# Designing a minibinder against a Neisseria nuclease

The target is a nuclease from Neisseria.

Target sequence: MGSDAPVRRRASAKSGHSYTGTVSKVYDGDTLHVIDGDGAKHKIRMAYIDAPEMKQAYGTRSRDNLRAAAEGRKVSVRVFETDRYQREVAQVSAGKTDLNLMQVQDGAAWHYKSYAKEQQDKADFADYADAQIQAERERKGLWKAKNPQAPWAYRRAGRSGGGNKDWMDSVGEWLGIW

Starting minibinder: DDERRRRARDARRHDLIHSTLNRLIARNRGRDPRLTSALYDLQDAAATYFYYRQQGYSDAEALALA

A model of the two together, with the target as the first chain:
């Protein structure tokens, strides 16, 4: 499921609670940790978006986009549910900026429509969907790629049977790592 | 067998390229935006290439998609 997001219907905490804290670390383009005012650490999976995996194309860029806006900053966290991995599925805001929406606007993450259709507030759904359409039109971020890979498709990719010499040996030589 | 060795080698090659480019990106971000952009582009191309190789695309096909 999107970005290791769990399938949850009954394991989640009740929606609608919020808190503030400071972002202690951004792990990828949709995952971060927040330390609240009591010093408790919260593991956040940003709701309704799906960012490229770290080793997927645009993965590092997606993380760095979020990191620039969030790391070390005070944020408001609106929790929709807690998954069985103890991650809070949440909208994260820095000041007036919805960071989940920002990642979609910047072409750093997909709006995860199949999941959001049933769960996301309808006005928010429309805003996130429009943000992706505009990012696609403007060729922002990951939308510059010829064939952008959805993270859920990337996660499902099986092992291949191919493999031969390739241009990547030249890249390794340029970098001085073999 | 030989095919497993090749796939393991490819995964290690990707990991090394990815981590090396991460270090170069971090070193140069904020100082040389043209180089930083090129390093990201190379990292993305490598990720795309290895993704399609893992799915059975030939070297030429994977390169064309990268």

All structures and binding effects described here are predicted by computation, not measured in a laboratory.

## Round 1

Binder Arg7 rests against target Arg159 and Ser160, and binder Ala47 against target Gln56 and Ala57. What does Arg7Asn + Ala47Arg do?

Prediction: The variant ranks lower than the start, which remains the running best. No reliable pose emerges. Arginine may be too bulky for alanine's place, though either substitution could be responsible.

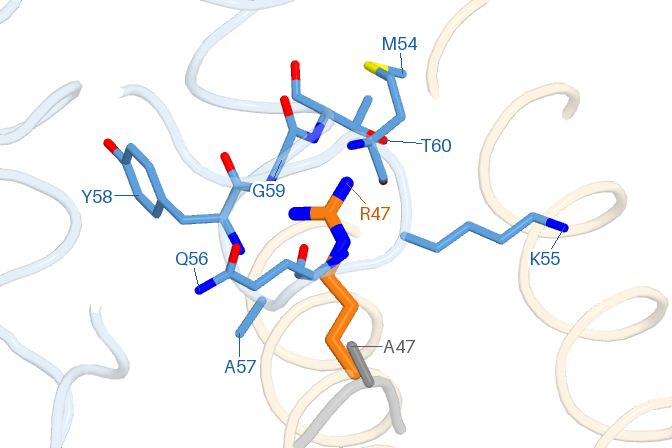
Ala47Arg is overlaid on the earlier pose near target Gln56 and Ala57, with the old side chain gray, the new one orange and target residues blue. Dashes in these pictures mark polar contacts in a single prediction; the text goes by what most predictions agree on, which may be fewer bonds.

## Round 2

Binder Arg53, in helix 2, lies against target Gly162. How does Arg53Gln fare?

Prediction: The ranking is essentially unchanged, and the running best stays. Gln53 hydrogen-bonds to target Asp166, but binder Tyr49 loses its bond to that residue and binder Phe50 leaves target Met168. Gains and losses may cancel.

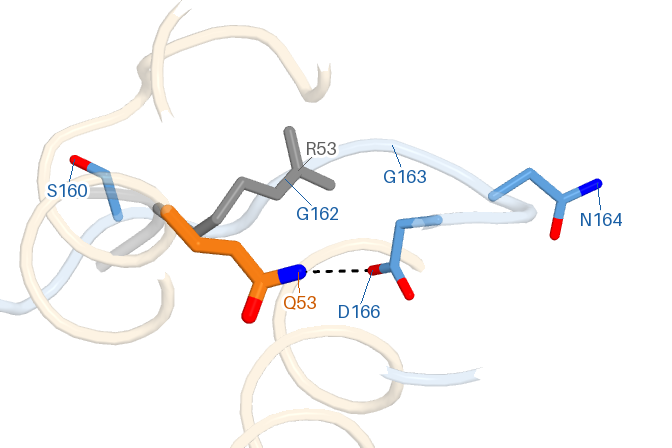
Arg53Gln is shown with target Gly162 and Asp166.

## Round 3

The backbone of binder Ser37 hydrogen-bonds to target Arg61. What follows from Ser37Tyr?

Prediction: The design underperforms in silico and is dropped. Its placement becomes uncertain, suggesting that a large aromatic ring is poorly suited to this spot.

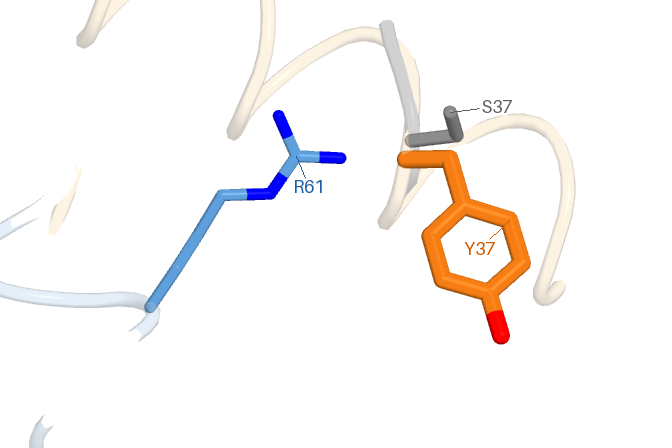
Ser37Tyr appears beside target Arg61.

## Round 4

Binder Ala47 touches target Gln56 and Ala57, while binder Leu63, in helix 3, meets target Trp167. What is the effect of Ala47Asp + Leu63Phe?

Prediction: The pair ranks worse and is discarded, with no dependable binding arrangement. Burying a charge at position 47 could be costly, but the larger ring at 63 may also contribute.

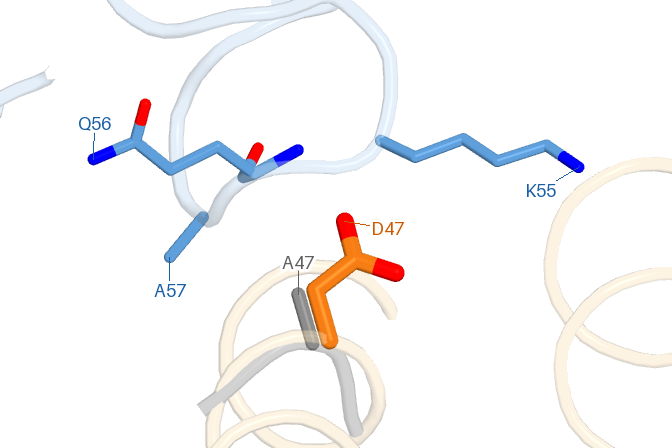
Ala47Asp is shown with target Lys55, Gln56 and Ala57.

## Round 5

Binder Asp44 touches target Ala57, hydrogen-bonds to the Tyr58 backbone and forms a salt bridge with Arg61. Binder Arg53 contacts target Gly162. How does Asp44Glu + Arg53Gln compare?

Prediction: It ranks below the running best, which stays, and its pose is unresolved. Since Arg53Gln alone is neutral, Asp44Glu is the likelier cause. Glutamate keeps the charge, but its extra carbon may misplace the carboxylate.

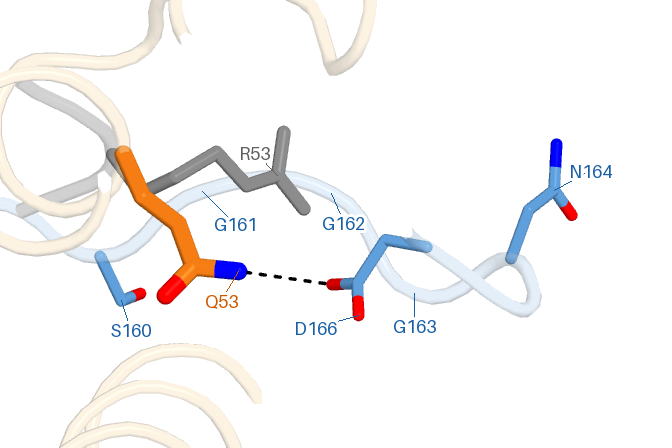
Arg53Gln is drawn near target Gly162, Asn164 and Asp166.

## Round 6

Binder His14, in helix 1, leans on target Lys55, and binder Tyr51 lies against target Gln149, Tyr154 and Ala157. What happens with His14Tyr + Tyr51Leu?

Prediction: The modelled interface deteriorates, leaving no trustworthy pose, and neither substitution is kept. Leucine may cover this patch less well than an aromatic ring, though its effect is not isolated.

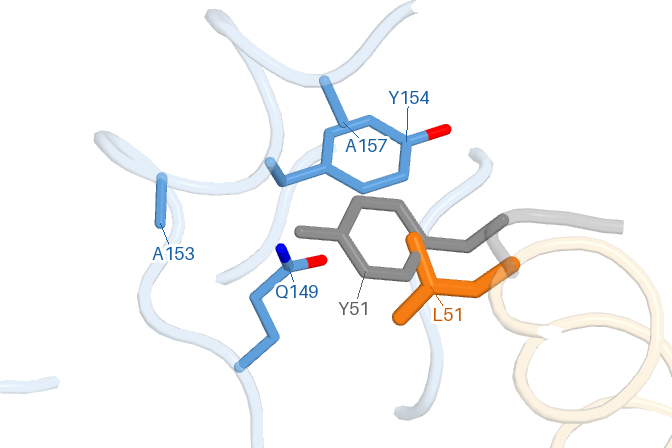
Tyr51Leu is shown with target Gln149, Tyr154 and Ala157.

## Round 7

Binder Tyr40 sits against target Thr60 and Arg61 and hydrogen-bonds to Asp64. Binder Ala47 meets target Gln56 and Ala57. What does Tyr40Trp + Ala47Ser bring?

Prediction: This variant ranks lower and is set aside, without a credible pose. Tryptophan lacks tyrosine's hydrogen-bonding hydroxyl, while serine makes a small nonpolar contact polar. Either could matter.

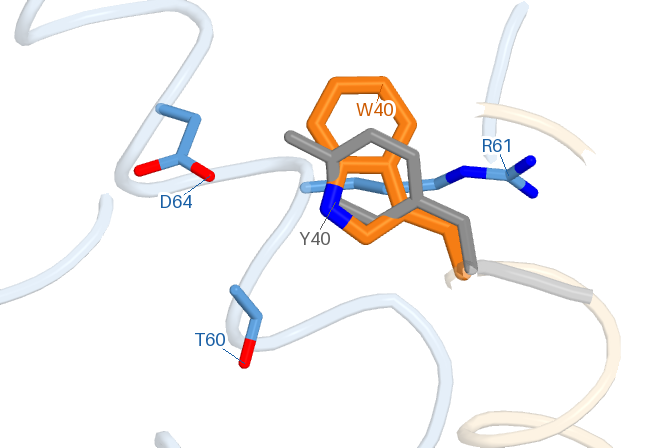
Tyr40Trp is overlaid on the earlier pose beside target Thr60, Arg61 and Asp64.

## Round 8

Binder His14 contacts target Lys55. How does His14Asp perform?

Prediction: It ranks far higher and becomes the running best. The contacts do not explain this, since Asp14 has no steady partner. Binder Tyr40 gains packing on target Asp64, while binder Arg7, Arg13 and Leu16 lose contacts with target Arg159, Asp166 and Trp178, respectively. Longer-range attraction to target Lys55 is one possibility.

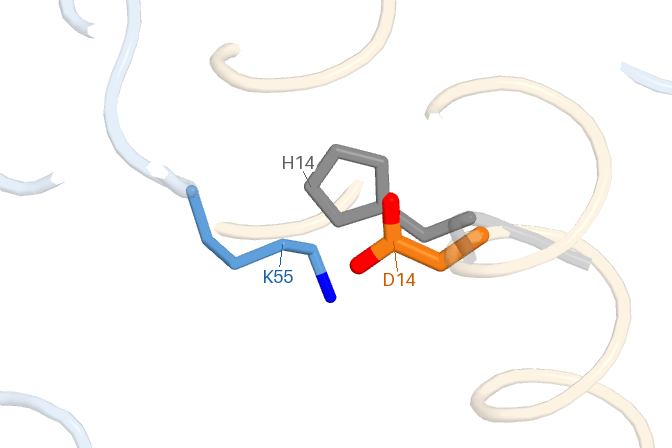
His14Asp appears beside target Lys55.

## Round 9

In the running best, binder Arg7 and Leu24, both in helix 1, make no consistent target contact. What comes of Arg7Met + Leu24Arg?

Prediction: The pair ranks far worse and is rejected. The binder cannot be placed reliably, and lost contacts offer no explanation. Arginine at 24 might disturb the binder's own fold.

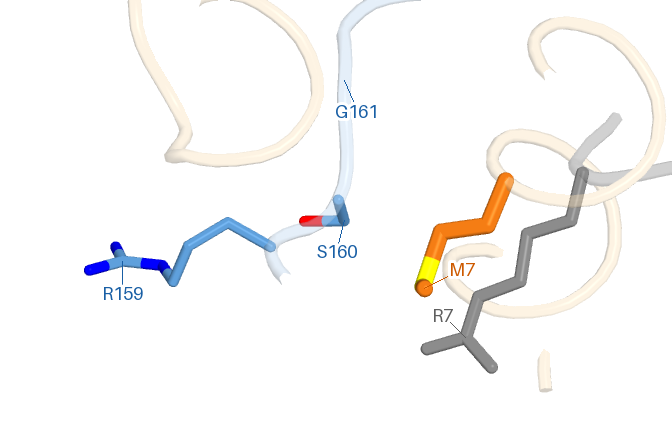
Arg7Met is shown near target Arg159, Ser160 and Gly161.

## Round 10

Binder Asp41 forms a salt bridge with target Arg61, and binder Ala47 touches target Ala57. How does Asp41Ala + Ala47Gly fare?

Prediction: The modelled interface deteriorates sharply, with no convincing pose, so the running best stands. Alanine cannot form the salt bridge, and glycine removes a methyl group and tends to destabilize helices. Their contributions cannot be separated.

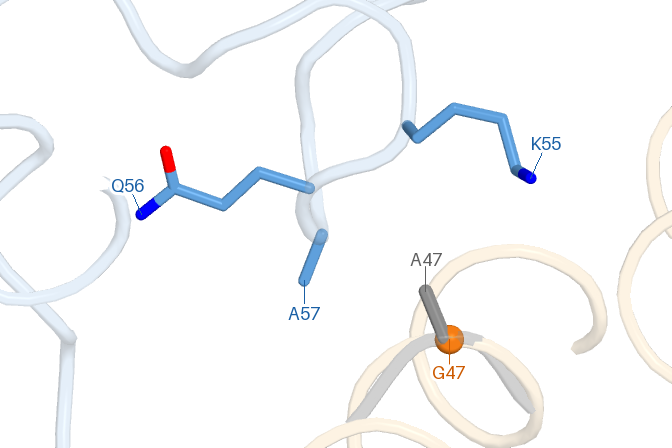
Ala47Gly is overlaid on the earlier pose near target Lys55, Gln56 and Ala57.

## Round 11

Neither Asp14 nor Ile17 of the binder holds a steady target contact. What does Asp14Ser + Ile17Arg do?

Prediction: It underperforms in silico by a wide margin and is dropped. No clear pose remains. The pair removes the charge introduced in round 8 and puts arginine where the starting design meets hydrophobic target residues. Either change may hurt.

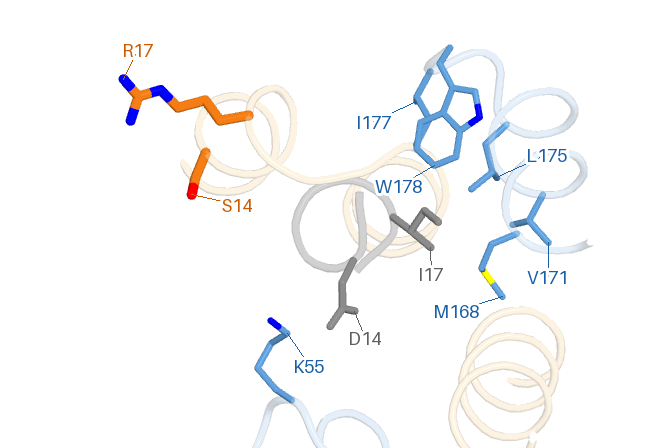
Ile17Arg and Asp14Ser are overlaid on the earlier pose with target Lys55, Met168, Val171 and Trp178.

## Round 12

Binder Ser37 hydrogen-bonds to target Arg61. Binder Tyr51 contacts target Gln149, Tyr154 and Ala157, also hydrogen-bonding to Gln149. What follows from Ser37Asp + Tyr51Trp?

Prediction: The modelled interface improves, and both substitutions join the running best. Asp37 forms a salt bridge with target Arg61, while Trp51 keeps tyrosine's packing partners without the hydrogen bond. Charge pairing, a broader ring or both may account for the gain.

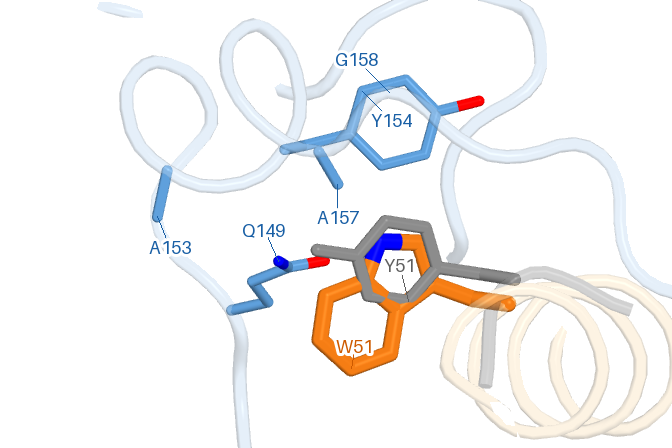
Tyr51Trp is shown with target Gln149, Tyr154 and Ala157.

## Round 13

Binder Arg29, in a loop, rests on target Asp64, and binder Gln43 hydrogen-bonds to target Thr60. How does Arg29Gln + Gln43His compare?

Prediction: It ranks about level with the running best and is not adopted. Gln29 hydrogen-bonds to target Asp64, but His43 only grazes target Thr60 and its neighbors. Binder His18 and Ala47 gain packing, while binder Asp41 loses its salt bridge, so the changes plausibly offset each other.

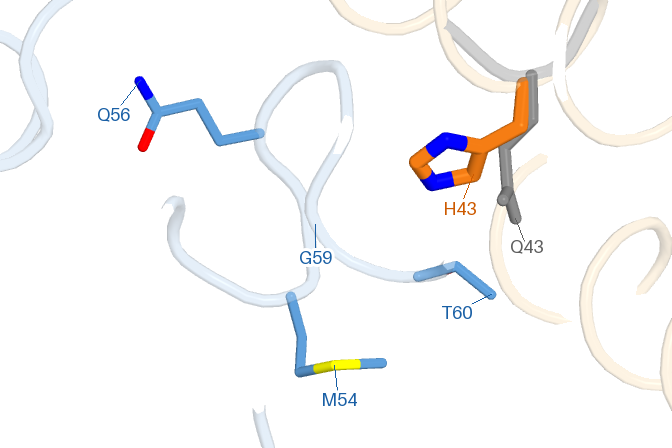
Gln43His is drawn with target Met54, Gln56, Gly59 and Thr60.

## Round 14

Binder Ile17 now touches target Val171 and Trp178. Binder Gln54 lies against target Arg159 and Ser160 and hydrogen-bonds to the Arg159 backbone. What is the effect of Ile17Leu + Gln54Arg?

Prediction: The variant ranks worse and is not kept. Leu17 meets target Met168, Val171 and Ile177, Arg54 bonds backbone to backbone with target Arg159 and Ser160, and binder Arg29 leaves target Asp64. Positive charge near target Arg159 may be unfavorable, though the cause is uncertain.

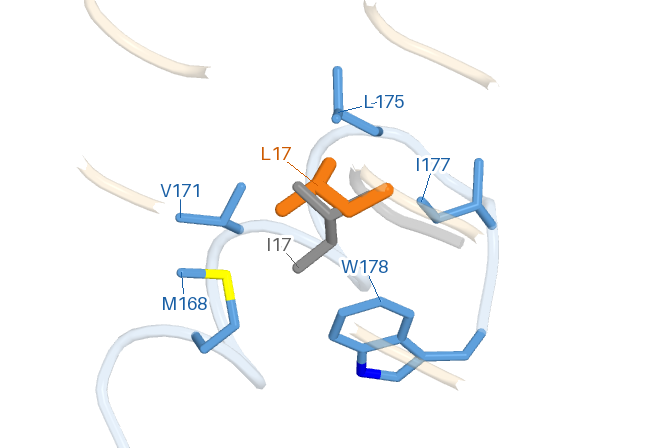
Ile17Leu is shown with target Met168, Val171, Ile177 and Trp178.

## Round 15

Binder Arg29 contacts target Asp64, and binder Gln54 engages target Arg159 and Ser160. What happens with Arg29Tyr + Gln54Trp?

Prediction: The pair outperforms the running best in silico and replaces it. Tyr29 only brushes target Asp64 and Ala68, while Trp54 lies against target Gly158 and Arg159. The pose shifts, and target Arg159 gains packing and a hydrogen bond from binder Ala11, plus a salt bridge with binder Asp15. This fuller engagement may explain the gain, though neither substitution is tested alone.

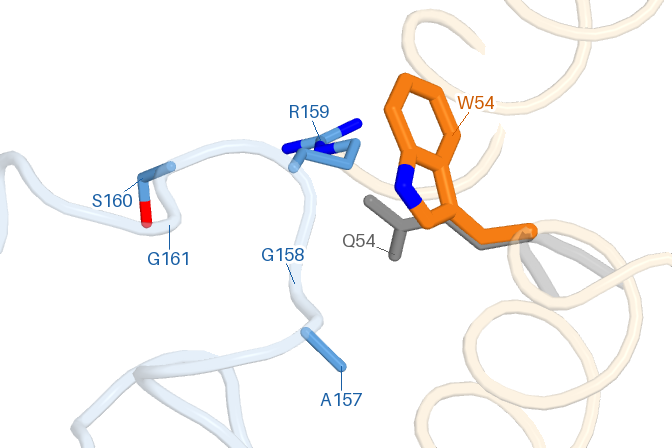
Gln54Trp appears with target Gly158, Arg159 and Ser160.

## Round 16

Binder Gln43 hydrogen-bonds to target Thr60, and binder Leu65, in helix 3, lightly touches target Asn147. How does Gln43Glu + Leu65Met perform?

Prediction: It ranks lower, so the running best holds. Glu43 keeps the bond to target Thr60, and Met65 has no steady partner. The pose moves, and binder Ala47 gains target Gln56, but binder His18 and Gln55 lose hydrogen bonds to the backbones of target Met54 and Ala157. Those losses may explain the decline.

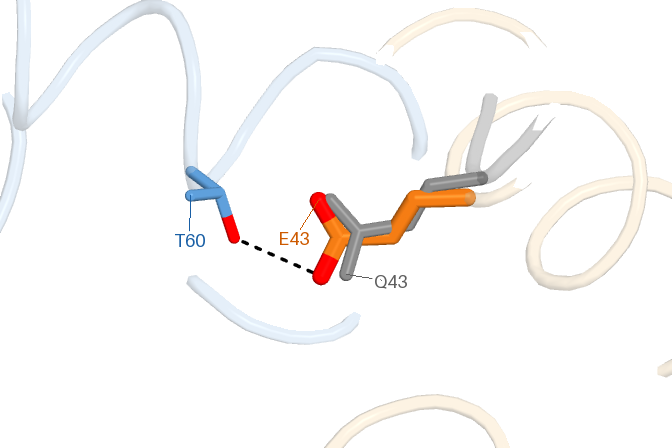
Gln43Glu is shown beside target Thr60.

## What the target wants

The overall best comes from round 15. It carries His14Asp + Arg29Tyr + Ser37Asp + Tyr51Trp + Gln54Trp and ranks far above the start, with a confidently predicted interface.

Final sequence: DDERRRRARDARRDDLIHSTLNRLIARNYGRDPRLTDALYDLQDAAATYFWYRWQGYSDAEALALA

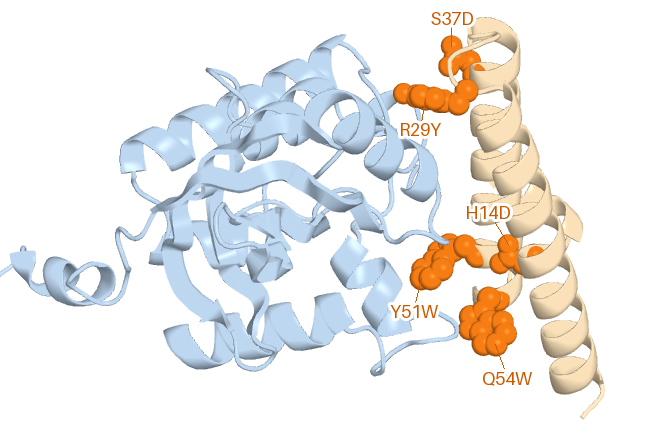
The final complex shows the target in pale blue and the binder in pale orange, with side chains that differ from the start as orange spheres.

The predictions favor acidic binder residues facing the target's positive charges: Asp37, Asp41 and Asp44 around target Arg61, and Asp15 pairing with target Lys55 and Arg159. Aspartate at binder position 14 gives the clearest single gain, despite having no steady contact.

They also favor aromatic rings at binder positions 40, 51 and 54: tyrosine against target Thr60, Arg61 and Asp64, one tryptophan against target Gln149, Tyr154 and Ala157, and another against target Gly158 and Arg159. Polar binder residues complete the interface, with Asn22 and Gln43 bonding to target Thr60, and His18 and Gln55 to the target backbone.

The predictions argue against tyrosine at binder position 37 and probably against lengthening Asp44. On the weaker evidence of paired substitutions, they also discourage replacing binder Ala47, using leucine at 51, or placing arginine at 17, 24 or 54.